Q: The target is a predicted Zn-ribbon-containing RNA-binding protein with a function in translation, from Methanopyrus.

Target sequence: MTEAGRIERADYAVCSACGGPIAPGERAVSHPCPKCGEVVITRCQKCRRLGNRYQCPNCGFIGP

Starting minibinder: QGLFGYGISEEELERAAEVIEKYVDKEEARELIEQLANAKDYREAKEFFIEVAEKAGNKRAKEILEGLLSDDDEYPSDLALAIITLVIFLRQQ

Folding the sequences together gives this model.
Amino acid sequence: MTEAGRIERADYAVCSACGGPIAPGERAVSHPCPKCGEVVITRCQKCRRLGNRYQCPNCGFIGP
Amino acid sequence: QGLFGYGISEEELERAAEVIEKYVDKEEARELIEQLANAKDYREAKEFFIEVAEKAGNKRAKEILEGLLSDDDEYPSDLALAIITLVIFLRQQ
């Protein structure tokens, strides 16, 4: 079981792409921004499936 | 045209390439994009990308890729992001 699915995501995590909350038990992913590494990018399962874009709030990187 | 490989359409591959080339040098991404297109399935592509990050010695890149590709879901956006991550971290060498 990954640490990414723990209580902190259930309470305060929002998807970096759509801005929606991360549901408990949802298979979202969290990782540092690939470009700057300074902030955590979280993408909900729906945005992963649809390929929705996100923008890093620190460096402006726009990713899939 | 039709679906090729492990469920990534040719159109999605082209769109992923356009996004990748927007943020990283086209030549740096080309080899990785070719490996994605030549992979037999999603698992082979995933293992290749993680191995590249491991051999580059970048723990952050490997951590990102393992998180992106750790479950059994096959999302093309995760693979595109994997390539972008690798090119960026190779650039930082």
């Amino acid at each position: 079981m990954t640490e990414a699915g723990r209580i902190e995501r259930a309470d305060y995590a929002v998807c970096s792409a759509c801005g929606g909350p991360i549901a408990p038990g949802e298979r979202a992913v969290s990782h540092p921004c690939p470009k700057c590494g300074e902030v955590v990018i979280t993408r909900c399962q729906k945005c992963r499936r649809l390929g929705n874009r996100y923008q890093c709030p620190n460096c402006g990187f726009i990713g899939p | 045209q039709g679906l090729f490989g492990y469920g990534i359409s040719e159109e999605e591959l082209e769109r992923a390439a356009e996004v990748i080339e927007k943020y990283v040098d086209k030549e740096e991404a080309r080899e990785l994009i070719e490996q994605l297109a030549n992979a037999k399935d999603y698992r082979e592509a995933k293992e290749f990308f993680i191995e590249v990050a491991e051999k580059a010695g970048n723990k952050r890149a490997k951590e990102i890729l393992e998180g992106l590709l750790s479950d059994d879901d096959e999302y093309p956006s995760d693979l595109a992001l994997a390539i972008i991550t690798l090119v960026i971290f190779l650039r930082q060498q």

A: Every structure and binding effect discussed here is computed, not measured.

Q: The first variant makes R60->I in binder helix 4 and D78->E in helix 5. R60 grazes target C36 and G37, while D78 forms salt bridges with target R43 and R48. Which binds more tightly, variant or start?

A: The start, by prediction, so it remains the working design. The variant has no reliable pose to explain why.

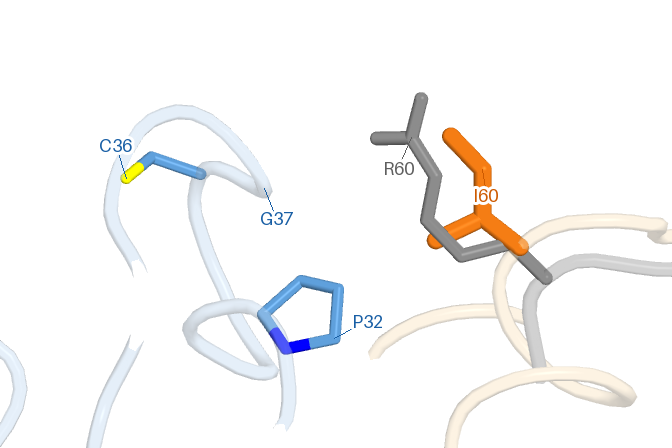
R60->I near target P32, C36 and G37, with the old side chain gray, the new one orange and target residues blue. These views use one predicted model apiece and draw its polar contacts as dashes; only those that persist from model to model count as bonds in the text.

Q: Loop residue D72 brushes target R27, Y75 hydrogen-bonds to target Q45 and lies against R48 and R49, and S77 in helix 5 bonds to target R48's backbone. Do D72->Q, Y75->E and S77->W reduce affinity?

A: Yes, predicted affinity decreases, and the placement is uncertain. Losing the tyrosine ring or crowding the serine's site may be responsible.

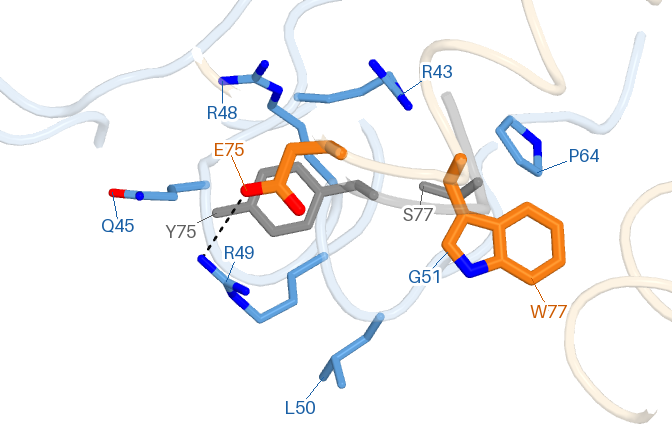
S77->W and Y75->E beside target Q45, R48 and R49.

Q: In helix 5, A80 has no stable contact, and L81 rests on target P34 and P64. Does the A80->M, L81->F variant lose affinity?

A: Yes, modelled affinity is lost. No clear pose emerges, but a rigid ring may fit poorly between those prolines.

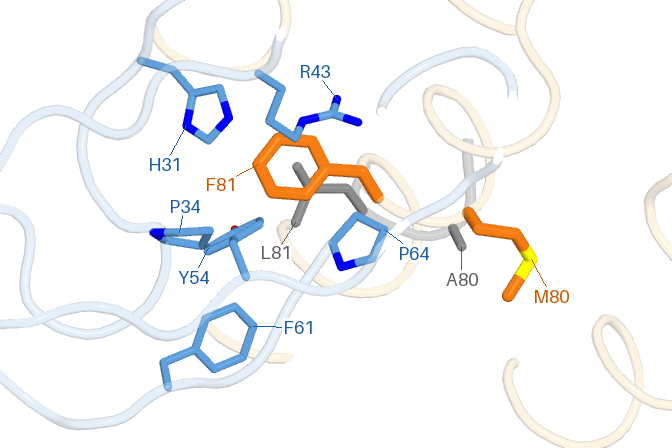
L81->F and A80->M near target H31, P34 and P64.

Q: G67 in helix 4 skims target V29, and loop residue D71 pairs with target R48. Which binds more tightly, the G67->S, D71->T variant or the working design?

A: The variant is predicted to, and becomes the working design. S67 lightly touches target V29, S30 and H31, as T71 does R27, V29 and R48. Binder D73 and Y75 gain packing on target R48 and Q45 respectively, perhaps outweighing the lost salt bridge.

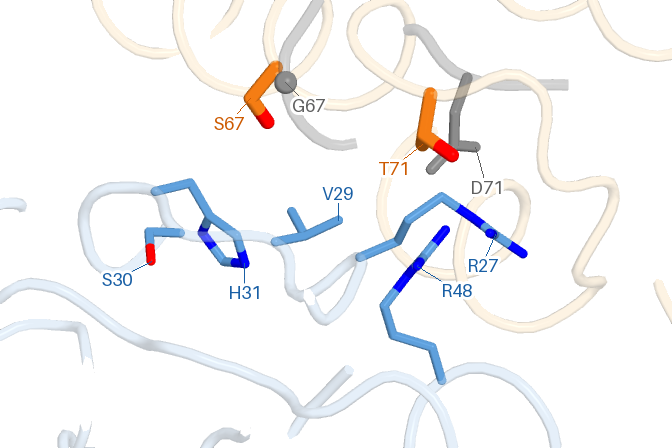
D71->T and G67->S with target R27, V29, H31 and R48.

Q: Binder S67 and L68 graze target V29, S77 bonds to target R43 and R48, and I88 in helix 5 covers target P34, K35 and F61. Do S67->R, L68->F, S77->E and I88->F reduce affinity?

A: Yes, computed affinity falls sharply, with no dependable pose. All four side chains grow, so crowding is plausible.

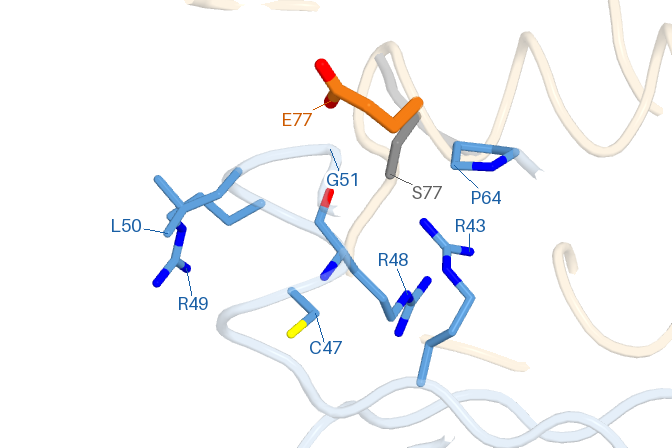
S77->E among target R43, R48 and R49.

Q: Helix 4 residues S67 and L68 still make only glancing contacts around target V29. Does the S67->M, L68->I variant lose affinity?

A: No, it gains predicted affinity, and both replacements are kept. M67 lies against target H31 and P32, and I68 against H31. Nonpolar side chains probably cover these rings well.

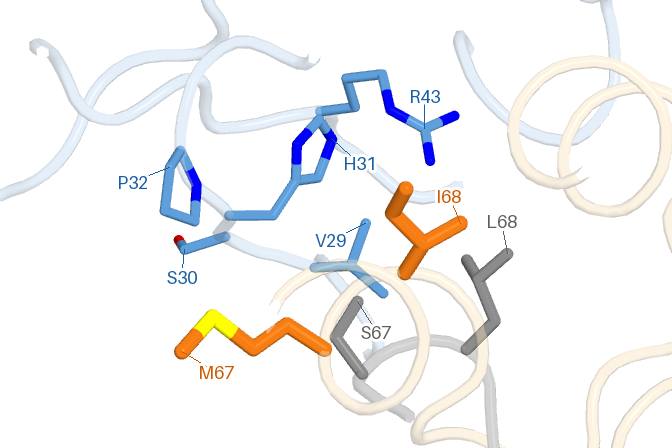
S67->M and L68->I by target V29, H31 and P32.

Q: K22 in helix 1 sits near the similarly charged target R53, Y75 bonds to target Q45, and F89 in helix 5 meets target P34. Which binds more tightly, the K22->H, Y75->L, F89->Y variant or the working design?

A: The prediction favors the working design. H22 has no stable contact, and Y89 adds a bond to target P34's backbone. L75 still meets target R48 and R49 but cannot hydrogen-bond to Q45, a likely cost.

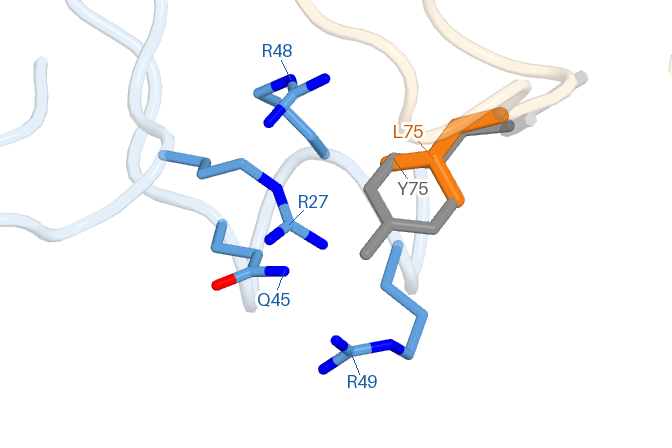
Y75->L with target Q45, R48 and R49.

Q: Binder I68 rests on target H31, while T71 touches target R27 and bonds to R48. Do I68->V and T71->D reduce affinity?

A: Yes, expected affinity decreases, although V68 still reaches target H31 and D71 forms salt bridges with target R27 and R48. Those charge pairs may not repay the cost of shedding water, or valine may cover too little.

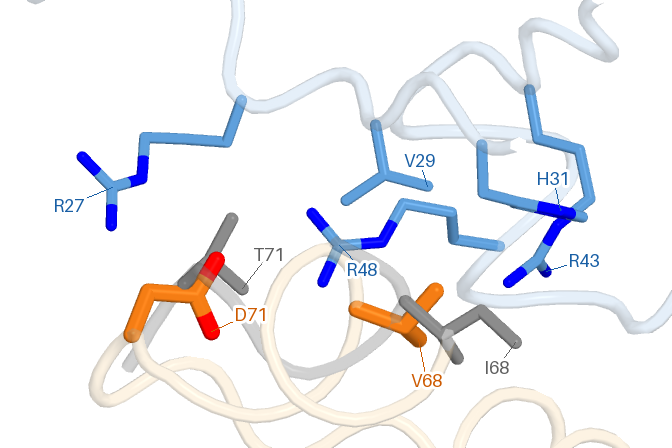
I68->V and T71->D near target R27, H31 and R48.

Q: Binder K22 neighbors target R53, and Y23 bonds to target I62's backbone. Loop residue D73 pairs with target R27 and R48, and D78 with target R43 and R48. Does the K22->N, Y23->F, D73->E, D78->E variant lose affinity?

A: Yes, by prediction. N22 only brushes target R53, and both glutamates keep the salt bridges. F23 retains packing but lacks the bonding hydroxyl; that loss, or the longer, more flexible acids, may account for the decline.

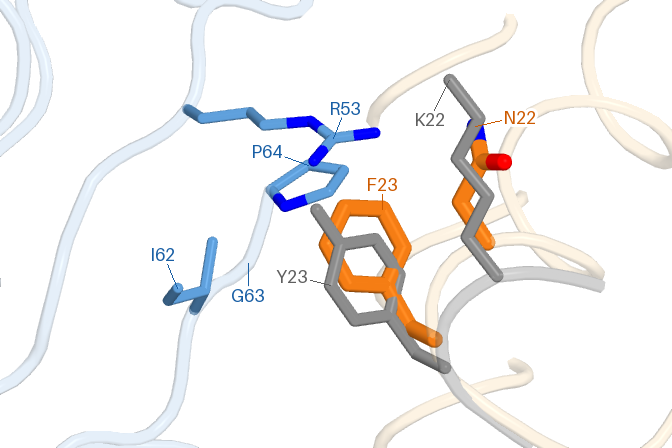
Y23->F and K22->N beside target R53, I62 and P64.

Q: Binder M67 covers target H31 and P32, T71 bonds to target R48, and L81 meets target P34 and P64. Which binds more tightly, the M67->L, T71->F, L81->Y variant or the working design?

A: The working design, by a wide predicted margin. The binder shifts: L67 loses steady contact, F71 lies on target V29, and Y81 bonds to target H31 and P32's backbone. The added rings may force a poorer fit.

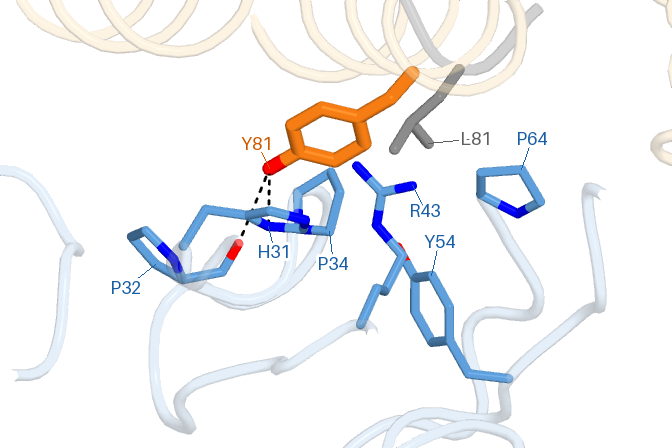
L81->Y among target H31, P32, P34 and P64.

Q: Binder D72, A80 and Q92, the last in helix 5, have no stable contacts, while L81 rests on target P34 and P64. Do D72->P, A80->K, L81->N and Q92->N reduce affinity?

A: No, computed affinity increases, and all four carry forward. P72 meets target R27, K80 and N81 touch target P64, and N92 stays free. N81 also hydrogen-bonds to target H31, suggesting that a compact polar group suits this spot, though proline may also help by stiffening the loop.

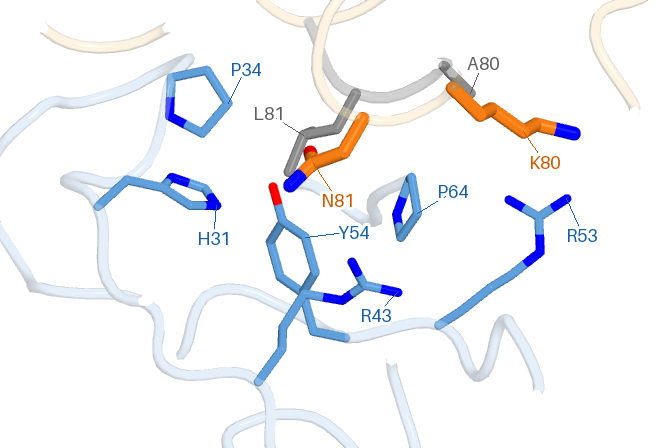
L81->N and A80->K with target H31, P34 and P64.

Q: Along helix 5, N81 bonds to target H31, I84 touches target P64, and T85 touches target P34. Does the N81->H, I84->M, T85->V variant lose affinity?

A: Yes, modelled affinity drops. M84 spreads across target F61, G63 and P64, and V85 stays on target P34. H81 bonds to target Y54 instead of H31, and binder S77 loses its bond to target R43, so the ring may disturb the polar network.

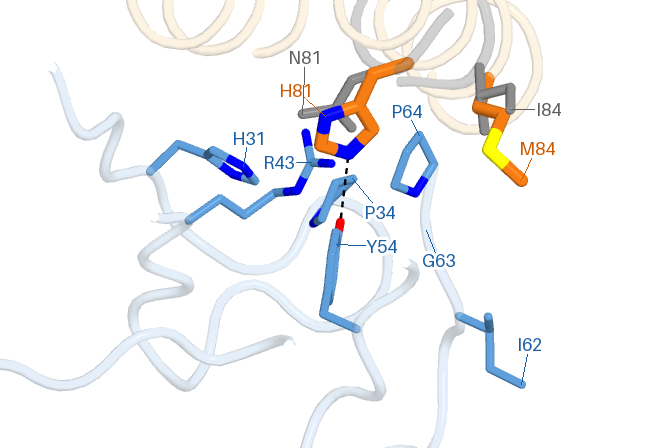
N81->H and I84->M near target H31, Y54 and P64.

Q: Binder N81 retains its bond to target H31, and I84 its contact with target P64. Which binds more tightly, the N81->F, I84->R variant or the working design?

A: The working design is predicted to, by far. F81 touches target H31, P34, R43, Y54 and P64, while R84 bonds to the target backbone at I62 and P64. These contacts may not offset losing asparagine's bond and putting charge against target F61.

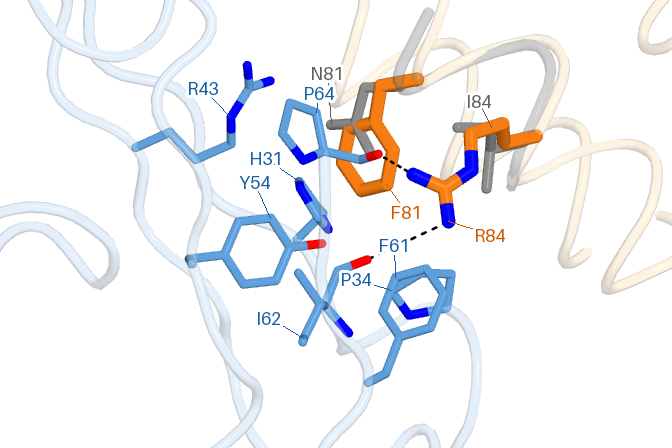
N81->F and I84->R by target H31, F61, I62 and P64.

Q: E18 in helix 1 has no stable contact, I88 lies on target P34 and F61, and F89 on target P34. Do E18->R, I88->A and F89->V reduce affinity?

A: No, predicted affinity rises, making this the working design. R18 stays free, and A88 and V89 keep the same partners. Binder N92 now bonds to target K35's backbone and I84 reaches target F61, so less bulk may let helix 5 settle better.

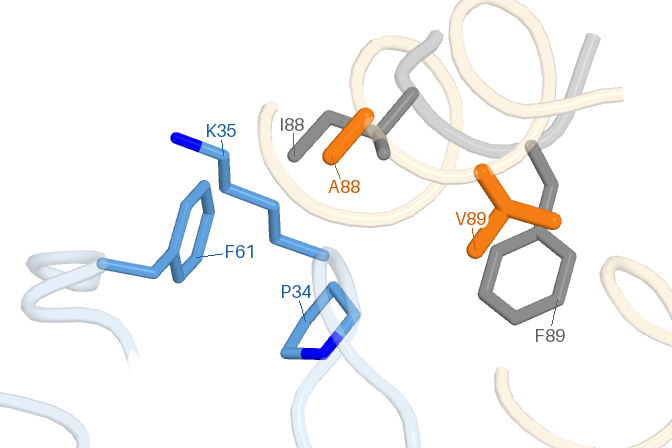
I88->A and F89->V beside target P34, K35 and F61.

Q: Between them, binder D73 and D78 pair with target R27, R43 and R48, while I84 covers target F61 and P64. Does the D73->S, D78->Y, I84->D variant lose affinity?

A: Yes, the computed loss is large, and no trustworthy pose results. Removing acids from a positive patch while adding one to a nonpolar patch is the likely cause.

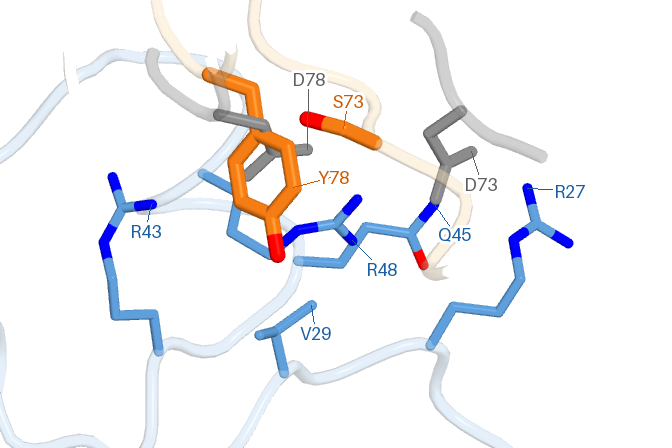
D73->S and D78->Y, overlaid on the earlier design's pose, with target R27, R43 and R48.

Q: E11 in helix 1 has no stable contact, loop residue S70 skims target V29, and T71 touches target R27 and bonds to R48. Which binds more tightly, the E11->R, S70->A, T71->S variant or the working design?

A: Neither; the predictions look equivalent, so the working design stays. R11 and A70 make no lasting contact. S71 keeps the hydrogen bond to target R48, suggesting that a small hydroxyl side chain suffices.

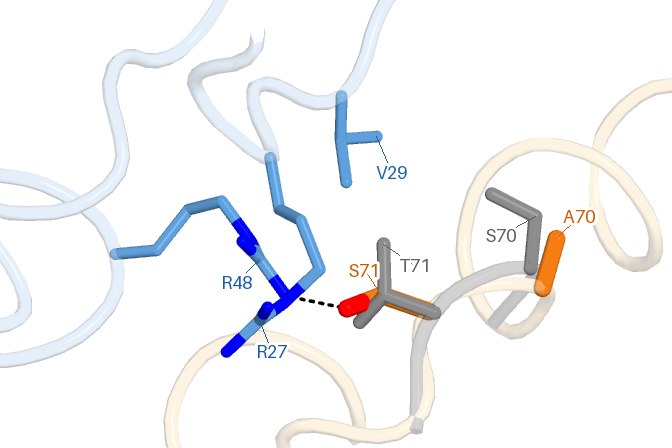
T71->S and S70->A near target R27, V29 and R48.

Q: Which design comes out best overall?

A: The one completed by E18->R, I88->A and F89->V, which has a confidently modelled interface and is predicted to bind far better than the start.

Its sequence: QGLFGYGISEEELERAARVIEKYVDKEEARELIEQLANAKDYREAKEFFIEVAEKAGNKRAKEILEMILSTPDEYPSDLKNAIITLVAVLRNQ

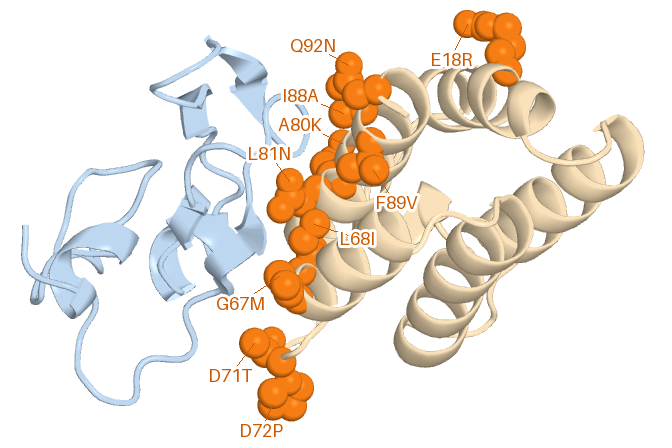
The whole final complex, with the target pale blue, the binder pale orange and side chains that differ from the start as orange spheres.

Q: What does this target want from a binder?

A: Replacements always come in groups here, so individual roles are inferred. The predictions favor aspartates at binder positions 73 and 78 facing target R27, R43 and R48, supported by threonine or serine at 71, tyrosine at 75 and serine at 77. They also favor nonpolar I64, M67 and I68 around target H31, with a compact N81 hydrogen-bonding to it. Over target P34, F61 and P64, the preferred binder surface has isoleucine at 84 and small nonpolar residues at 88 and 89.

Variants fare worse in prediction when they carry rings at 81, larger residues at 77, charge at 84 or aspartate at 71, even when the replacement adds contacts.